The binder covered a mostly helical surface of a bacterial four helix bundle protein, where leucine and isoleucine side chains lay among many acidic residues and a few arginines. The binder was a nanobody, numbered here sequentially along its chain, as is the target, rather than by an antibody convention.

Target sequence: MFSSGKSNQYDLEDRTHLFAKNVRALVKKLNKTISNIEDGKQLIRSSGSVGANYIEANEALSKKDFLMRIKICRKEAKESRYWLRLIDTQNKDELERERIDLENEATELMSIFGAILRKVENKK

Starting nanobody: QLQLVESGGGLVQAGGSLRLSCTASGSTNYMGWFRQGPGKEREFVAYISGSGAITYYADSVKGRFTISRDNAKNTLYLQMNSLKSEDTAVYYCAARGYSEPGWNVWGKGTRVTVSS

Folding the sequences together gives this model.
């Protein structure tokens, strides 16, 4: 494994999986406006892709493949943050707190994947 | 440097209730509770998001335990109801560090003993 140890690997798999589940719970509660339907679809795809690509990264057979997969994880986390910023919770306080929490989680995931990239690239 | 201090542990009869607290030395995002029973590995109990709007529980504690937080006091809580002997453990408060994939800040723990 090119990742930073087994316990960190499994923690991040769980973390990214729960991120995707929590996004799905939020999207289910959104008002079904045209924009929320379309942006919600994109958010569902991108949030799921974060964890899916991380699982693939943990099975990578080369450093090049691992780095490519981690870059995709970071990109999908950034895209998820973008869609989270666009969806409309219609000023429903609890939904807005969920949206903000998930936007912050996407930002943290971006930072985590960035740190993994730097660690592996600098390890040469 | 973020520090976490648990309190509220003690001896309680089965079926009873106990409330644990964890005071953080600064603001945090996701926080959680873990526990380690005698001869067992540390296991996940519950977590809560930064605002408190998102919670998640291990199946073994669902419906009995409630995680909450008061961000004005930088304090995390675990309300434990309907306690069972298998809940006997050292309970640890944890926080997710920025740029770290997992739980990297831990308290020293508070002991809960459930007597039958």
């Amino acid at each position: 494994m090119f990742s930073s140890g087994k316990s960190n690997q499994y923690d991040l798999e769980d973390r990214t999986h729960l991120f995707a589940k929590n996004v799905r719970a939020l999207v289910k509660k959104l008002n079904k406006t045209i924009s929320n339907i379309e942006d919600g679809k994109q958010l569902i795809r991108s949030s799921g892709s974060v964890g899916a690509n991380y699982i693939e990264a943990n099975e990578a057979l080369s450093k090049k493949d691992f780095l490519m997969r981690i870059k995709i994880c970071r990109k999908e986390a950034k895209e998820s943050r973008y869609w989270l910023r666009l969806i409309d919770t219609q000023n429903k306080d609890e939904l807005e707190r969920e949206r903000i929490d998930l936007e912050n989680e996407a930002t943290e995931l971006m930072s985590i994947f960035g740190a993994i990239l730097r660690k592996v690239e600098n390890k040469k | 440097q973020l520090q976490l201090v648990e309190s509220g542990g003690g001896l309680v009869q089965a079926g009873g209730s106990l409330r644990l607290s964890c005071t953080a030395s600064g603001s945090t995002n996701y926080m959680g509770w873990f526990r380690q029973g005698p001869g067992k590995e540390r296991e996940f109990v519950a977590y809560i998001s930064g605002s408190g709007a998102i919670t998640y529980y291990a199946d073994s504690v669902k419906g009995r335990f409630t995680i909450s937080r008061d961000n004005a006091k930088n304090t995390l809580y675990l309300q434990m109801n309907s306690l069972k002997s298998e809940d006997t453990a050292v309970y640890y408060c944890a926080a997710r560090g920025y740029s770290e994939p997992g739980w990297n800040v831990w308290g020293k723990g508070t002991r809960v003993t459930v007597s039958s």

Every structure described here was computed rather than measured, as was every gain, loss or lack of change.

The first mutant carried Ser99→Gln, at a binder serine that only grazed the target's Ser111, Ile112 and Ala115. Its predicted interaction kept about the strength of the starting design. The glutamine rested against Ser111, apparently to little advantage, and the mutation was not kept.

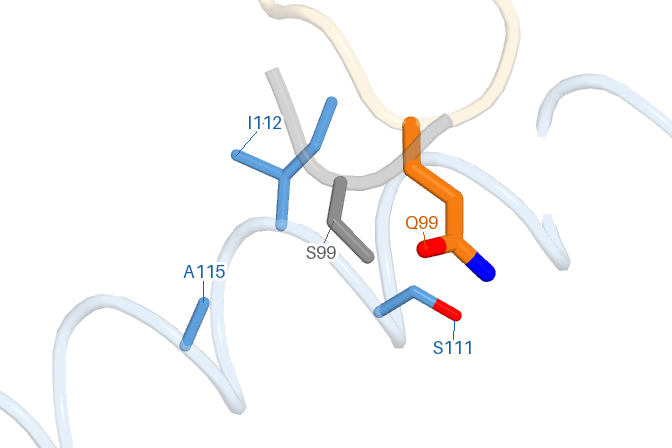
Ser99→Gln is shown with the old side chain in gray, the new one in orange, and target Ser111, Ile112 and Ala115 in blue. Only one of the repeated predictions is pictured each time, with dashes for its possible hydrogen bonds; some don't hold up in repeat predictions, and the text doesn't count them.

Asn29→Tyr replaced an asparagine that lay against the target's Glu108 and hydrogen-bonded to it. With this mutation, the binder was expected to bind far less tightly. No reliable bound arrangement emerged, perhaps because the ring could not fit where the small amide had bonded.

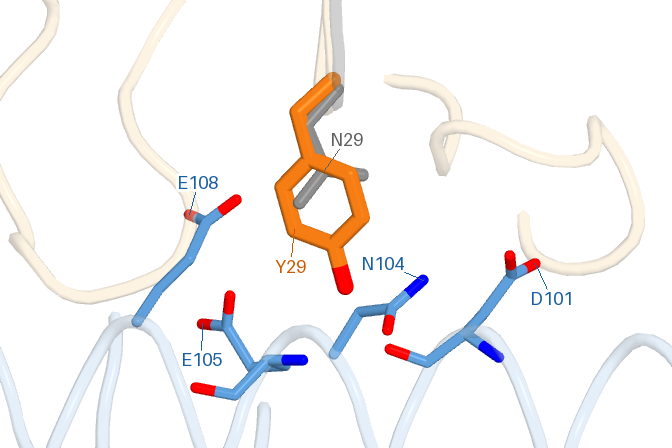
Asn29→Tyr is overlaid on the earlier pose beside target Asp101, Asn104, Glu105 and Glu108.

Ser51→Lys altered a serine that touched target Arg97 and hydrogen-bonded to target Asp101 through both side chain and backbone. Predicted binding dropped sharply. The mutant could not be placed with confidence, and repulsion between the lysine and Arg97 was a plausible cause.

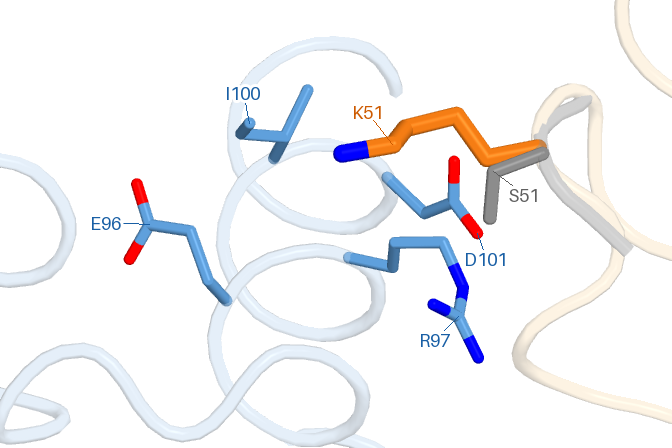
Ser51→Lys is overlaid on the earlier pose near target Glu96, Arg97, Ile100 and Asp101.

Tyr56→Ile exchanged an aromatic ring lying against target Leu18 for a shorter, branched side chain. Bearing this substitution, the binder was predicted to bind much less strongly. Its position became uncertain, suggesting that hydrophobicity could not replace the reach and flat face of tyrosine.

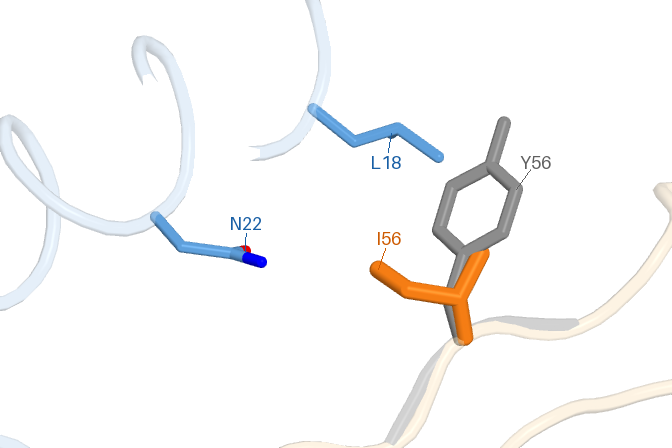
Tyr56→Ile is superimposed on the earlier pose with target Leu18 and Asn22.

Gly50→Asn added a side chain where the binder had only brushed target Asp101. The computed effect on affinity was strongly detrimental. No dependable complex was obtained, and the loop may have needed the small size or backbone freedom of glycine.

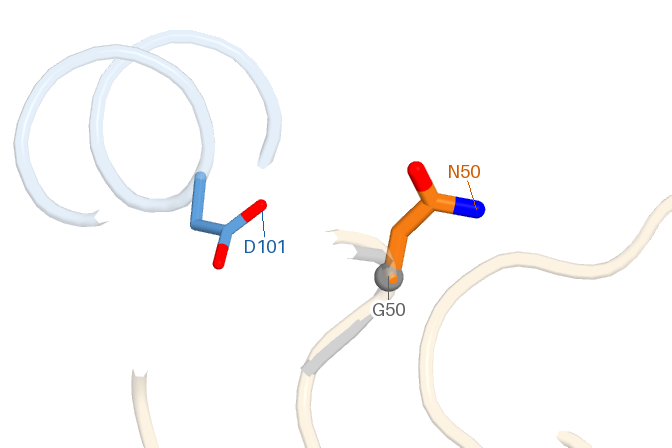
Gly50→Asn is overlaid on the earlier pose next to target Asp101.

Pro101→Ala removed a binder ring that sat against the target's Asn8 and Leu12. The modelled interaction lost strength against the best design so far, still the starting sequence. Alanine gave up those contacts and only skimmed target Arg15 and Ile112, so proline probably supplied both packing surface and loop shape.

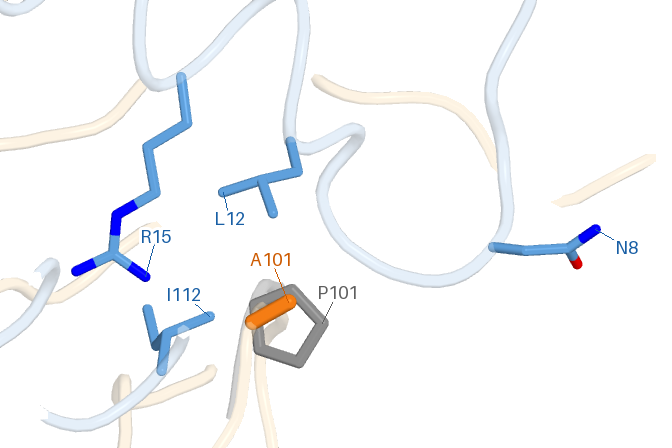
Pro101→Ala is shown among target Asn8, Leu12, Arg15 and Ile112.

Ser49→Arg replaced another serine that touched and hydrogen-bonded to target Asp101. With arginine there, the binder was expected to bind far less tightly, and it found no well-defined position. Although the charge suited an acidic neighbor, there was probably too little room for so long a side chain.

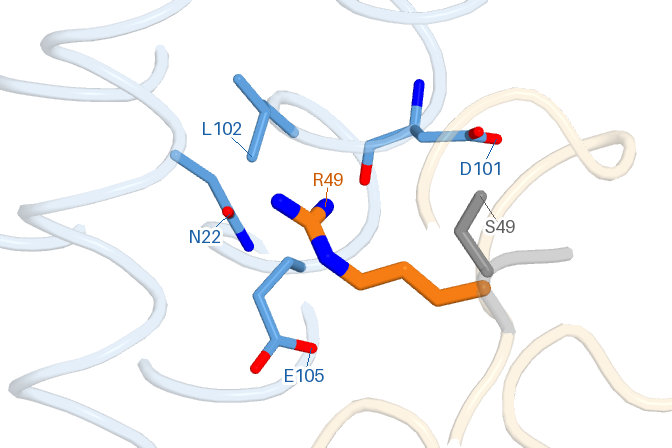
Ser49→Arg is superimposed on the earlier pose with target Asn22, Asp101, Leu102 and Glu105.

Ala53→Gly deleted a methyl group nestled against target Arg97 and Glu98. Computed binding fell steeply. The bound geometry was left unresolved, possibly because glycine both removed packing and loosened the loop.

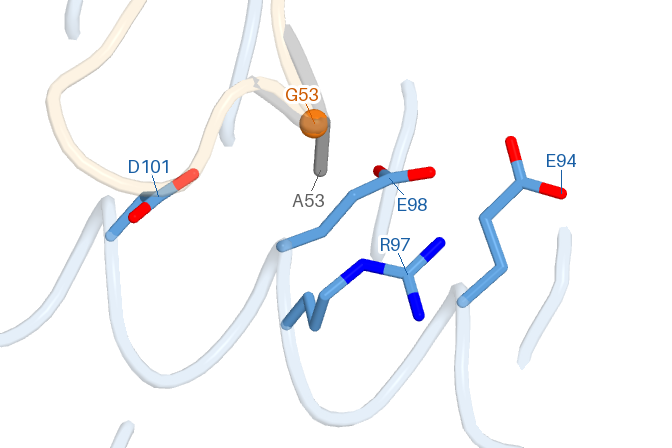
Ala53→Gly is overlaid on the earlier pose near target Glu94, Arg97, Glu98 and Asp101.

Ser51→Phe returned to the serine that touched target Arg97 and bonded to target Asp101. Bearing phenylalanine, the binder was predicted to bind with about unchanged strength, and the mutation was not retained. The new residue lay against target Arg97, Ile100 and Asp101 and preserved the backbone hydrogen bond, but the binder shifted. Its Tyr30 now bonded to target Glu105 and touched Glu108, while its Asn29 lost the bond to Glu108. Its Tyr47 left target Leu18 and Asn22 to bond with Arg15. These gains and losses seemed to cancel.

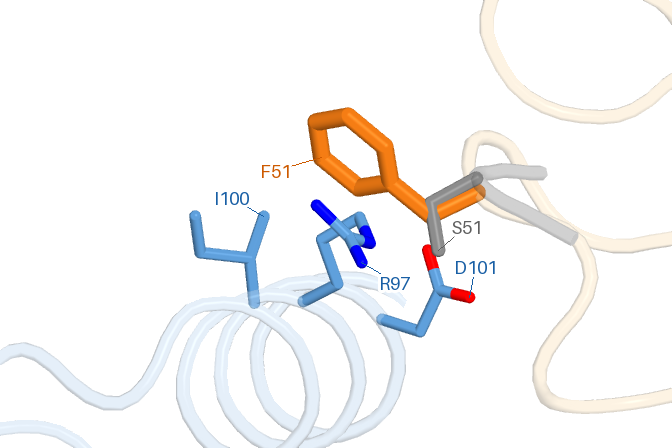
Ser51→Phe is shown with target Arg97, Ile100 and Asp101.

Ser99→Asp put a carboxylate where serine had lightly touched target Ser111, Ile112 and Ala115. The expected effect on affinity was severely detrimental, and no convincing complex formed. Since neutral glutamine had been tolerated, repulsion from nearby target Glu108 was a reasonable explanation.

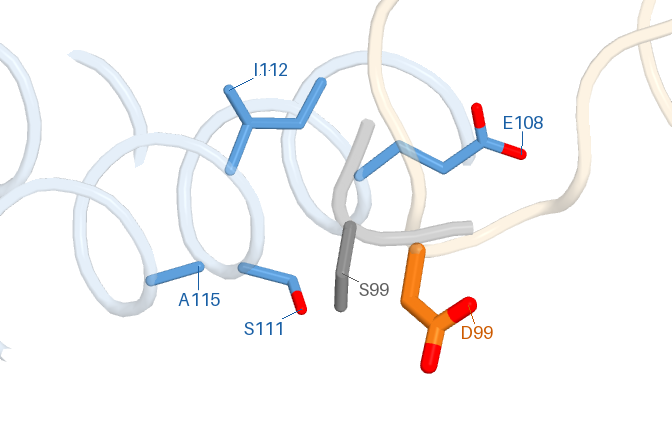
Ser99→Asp is overlaid on the earlier pose beside target Glu108, Ser111, Ile112 and Ala115.

Ala53→Glu lengthened and charged the side chain next to target Arg97 and Glu98. The predicted interaction was weaker than that of the best design so far. Glutamate formed a salt bridge with Arg97, but it also pressed against target Glu94 and Glu98, whose like charges probably outweighed that attraction.

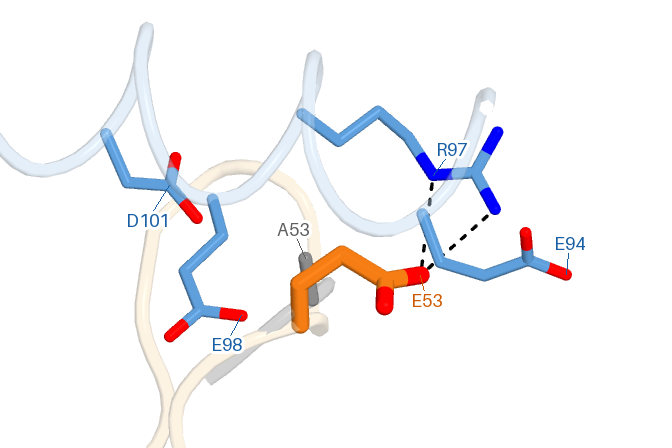
Ala53→Glu is shown among target Glu94, Arg97, Glu98 and Asp101.

Gly97→Asp changed a binder residue that had no persistent contact with the target. With aspartate, the binder was expected to bind much less tightly, and its placement was uncertain. Direct contacts did not explain the loss, though the loop's conformation may have depended on glycine.

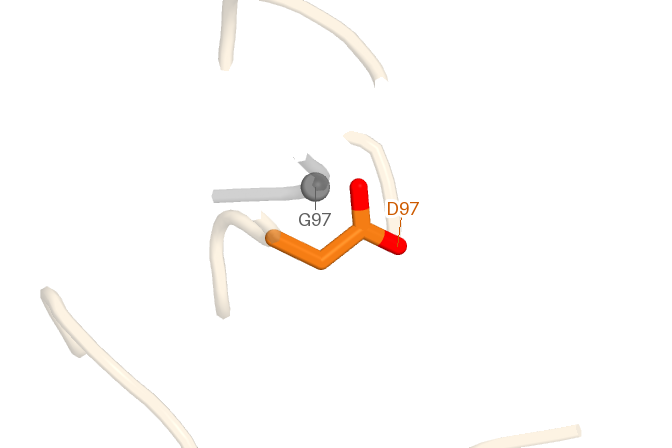
Gly97→Asp is overlaid on the earlier pose, with no target residue close enough to be drawn.

Ile54→Ser shortened a side chain that fitted against target Asn22, Glu98 and Leu102. Modelled binding dropped greatly. No trustworthy arrangement remained, presumably because a small polar group could not cover the leucine as isoleucine had.

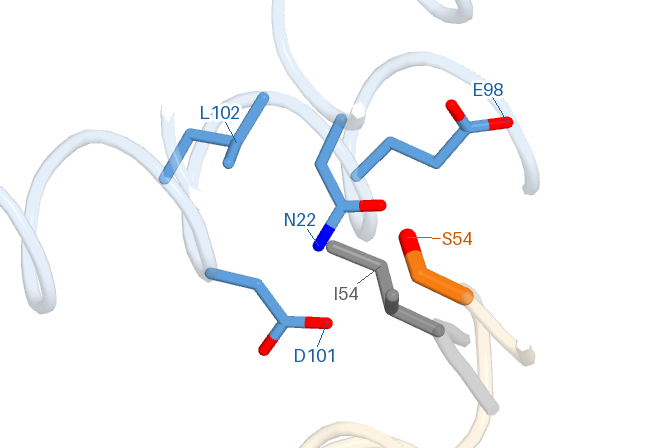
Ile54→Ser is shown with target Asn22, Glu98, Asp101 and Leu102.

Ser51→Arg again replaced the serine beside target Arg97 and Asp101. Bearing this substitution, the binder was predicted to bind far less strongly, with no clear seat on the target. Lysine had behaved similarly whereas phenylalanine had been accommodated, which pointed to positive charge near Arg97 more than to bulk alone.

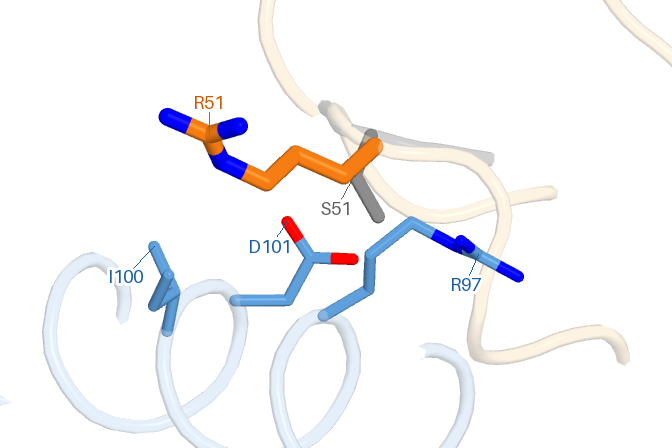
Ser51→Arg is shown beside target Arg97, Ile100 and Asp101.

Arg96→Glu reversed the charge of a binder arginine that formed a salt bridge with target Glu105 while lying against the similarly charged target Arg15. The predicted effect on affinity was highly detrimental. The complex was poorly defined, and any attraction to Arg15 apparently failed to make up for the lost arginine contacts.

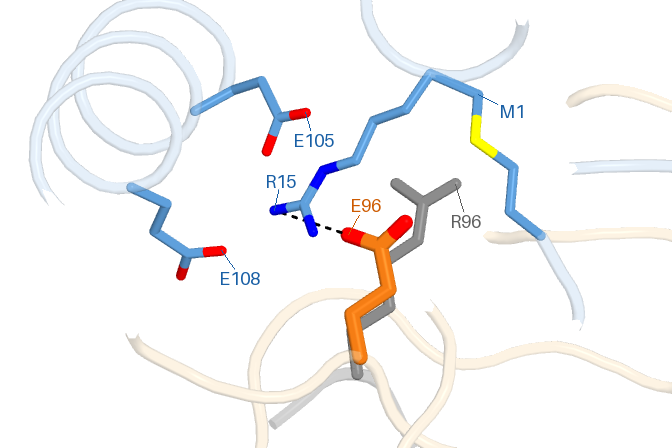
Arg96→Glu is shown with target Met1, Arg15, Glu105 and Glu108.

Arg96→Asn put a short, neutral amide in place of the same arginine between target Arg15 and Glu105. The computed interaction lost much of its strength against the best design so far, again without a settled geometry. Negative charge alone therefore seemed insufficient to explain the previous result, and the arginine's reach or positive charge probably mattered.

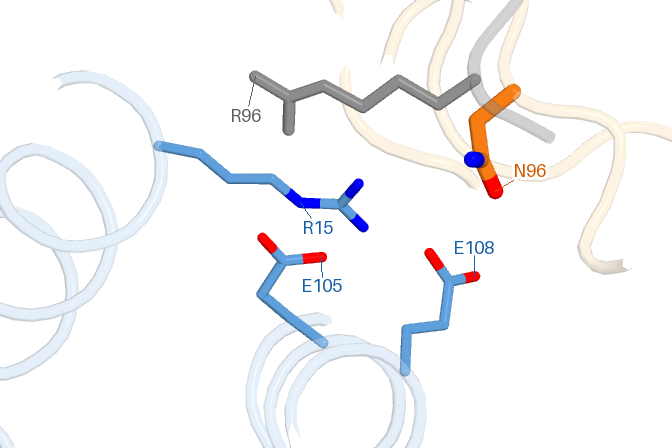
Arg96→Asn is superimposed on the earlier pose near target Arg15, Glu105 and Glu108.

Ser99→Pro, also made in the starting sequence, placed a ring where serine had skimmed target Ser111, Ile112 and Ala115. With proline, the binder was expected to bind more tightly, and this mutant became the best design so far. Proline settled against Ala115, and a backbone hydrogen bond to target Arg15 passed from binder Glu100 to binder Gly97. The ring may have held the loop in a favorable shape while adding nonpolar contact.

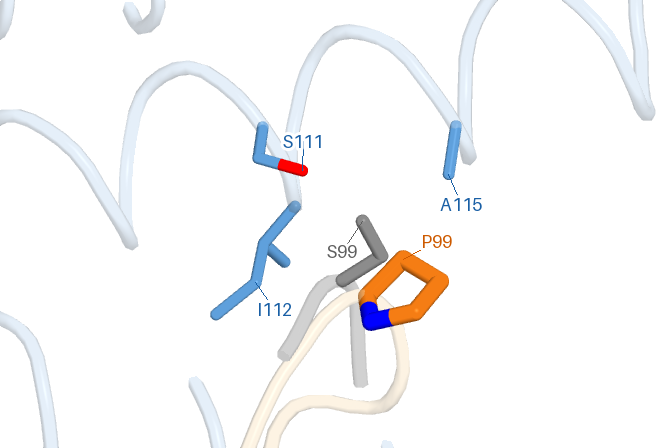
Ser99→Pro is shown with target Ser111, Ile112 and Ala115.

Pro99→Val exchanged that proline, resting on target Ala115, for a branched side chain of similar size. Predicted binding dropped, so proline stayed. Valine made only glancing contact with target Ile112 and Ala115, although binder Tyr98 gained a hydrogen bond to target Ser111. The comparison suggested that proline's geometry counted for more than nonpolar character alone.

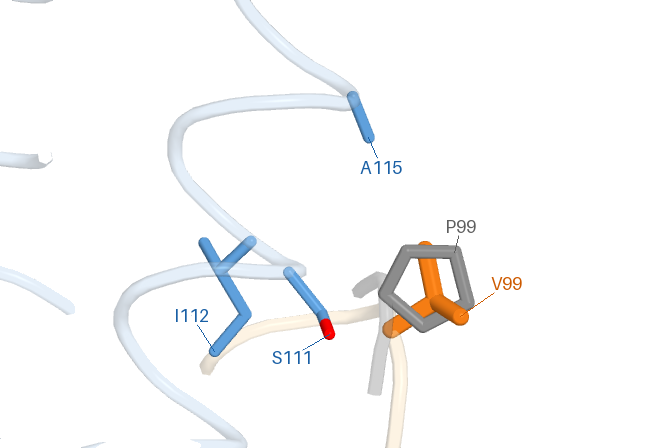
Pro99→Val is shown beside target Ser111, Ile112 and Ala115.

Tyr47→Met was made in the design carrying Pro99, where the tyrosine lay against target Phe2 and Leu18 and hydrogen-bonded to target Asn22. Bearing methionine, the binder was predicted to bind more strongly, and the mutation was kept. Methionine retained the contacts with Phe2 and Leu18 without the hydrogen bond. Its flexible, nonpolar chain may have fitted that patch better or left room for neighboring residues.

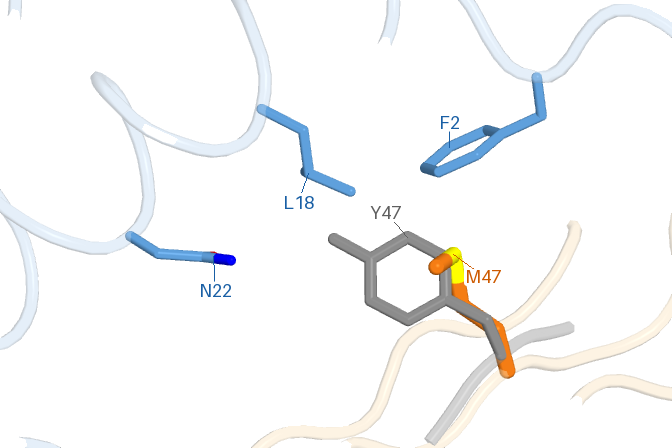
Tyr47→Met is shown with target Phe2, Leu18 and Asn22.

The best design overall combined Ser99→Pro with Tyr47→Met. It was predicted to bind far better than the starting nanobody, although confidence in its modelled interface was only moderate.

Final nanobody: QLQLVESGGGLVQAGGSLRLSCTASGSTNYMGWFRQGPGKEREFVAMISGSGAITYYADSVKGRFTISRDNAKNTLYLQMNSLKSEDTAVYYCAARGYPEPGWNVWGKGTRVTVSS

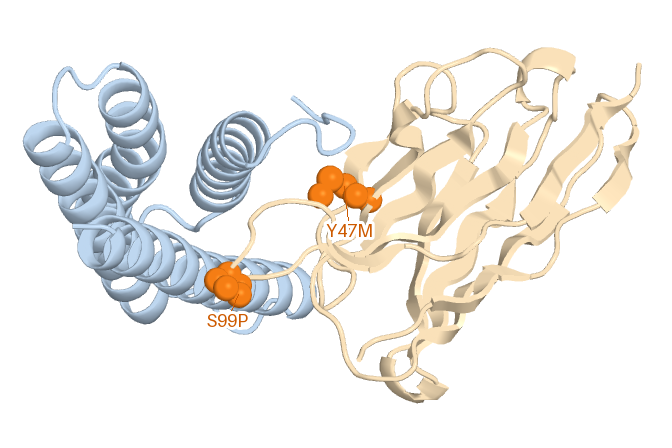
The whole final complex is shown with the target in pale blue, the binder in pale orange, and the side chains of binder Met47 and Pro99 as orange spheres.

The predictions favored a close fit around the target's Arg97, Glu98, Asp101 and Leu102. On the binder, this meant small hydrogen-bonding residues at Ser49 and Ser51, glycine at position 50, a methyl group at Ala53 and a larger hydrophobic side chain at Ile54. Around target Phe2 and Leu18, they favored the binder's flexible Met47 and aromatic Tyr56. In the final model, binder Phe44 also touched Phe2, while binder Tyr30 and Tyr56 hydrogen-bonded to target Asn22.

Elsewhere, the predictions favored the binder's compact Asn29 and prolines at binder positions 99 and 101. Asn29 and binder Tyr98 met target Glu108, Pro99 met target Ala115, and Pro101 met target Asn8, Leu12 and Ile112. Binder Arg96 and Gly97 were best retained beside target Arg15, though the arginine's salt bridge was absent from the final model and may not have been its main contribution.

The changes to avoid, by these predictions, were positive charge at binder positions 49 and 51, negative charge at 53, 96, 97 and 99, larger side chains at 29 and 50, and smaller ones at 53, 54, 56, 96 and 101. Despite the many charges on this target, no newly introduced charge improved predicted binding, and the gains came from nonpolar side chains that appeared to suit the shape of its surface.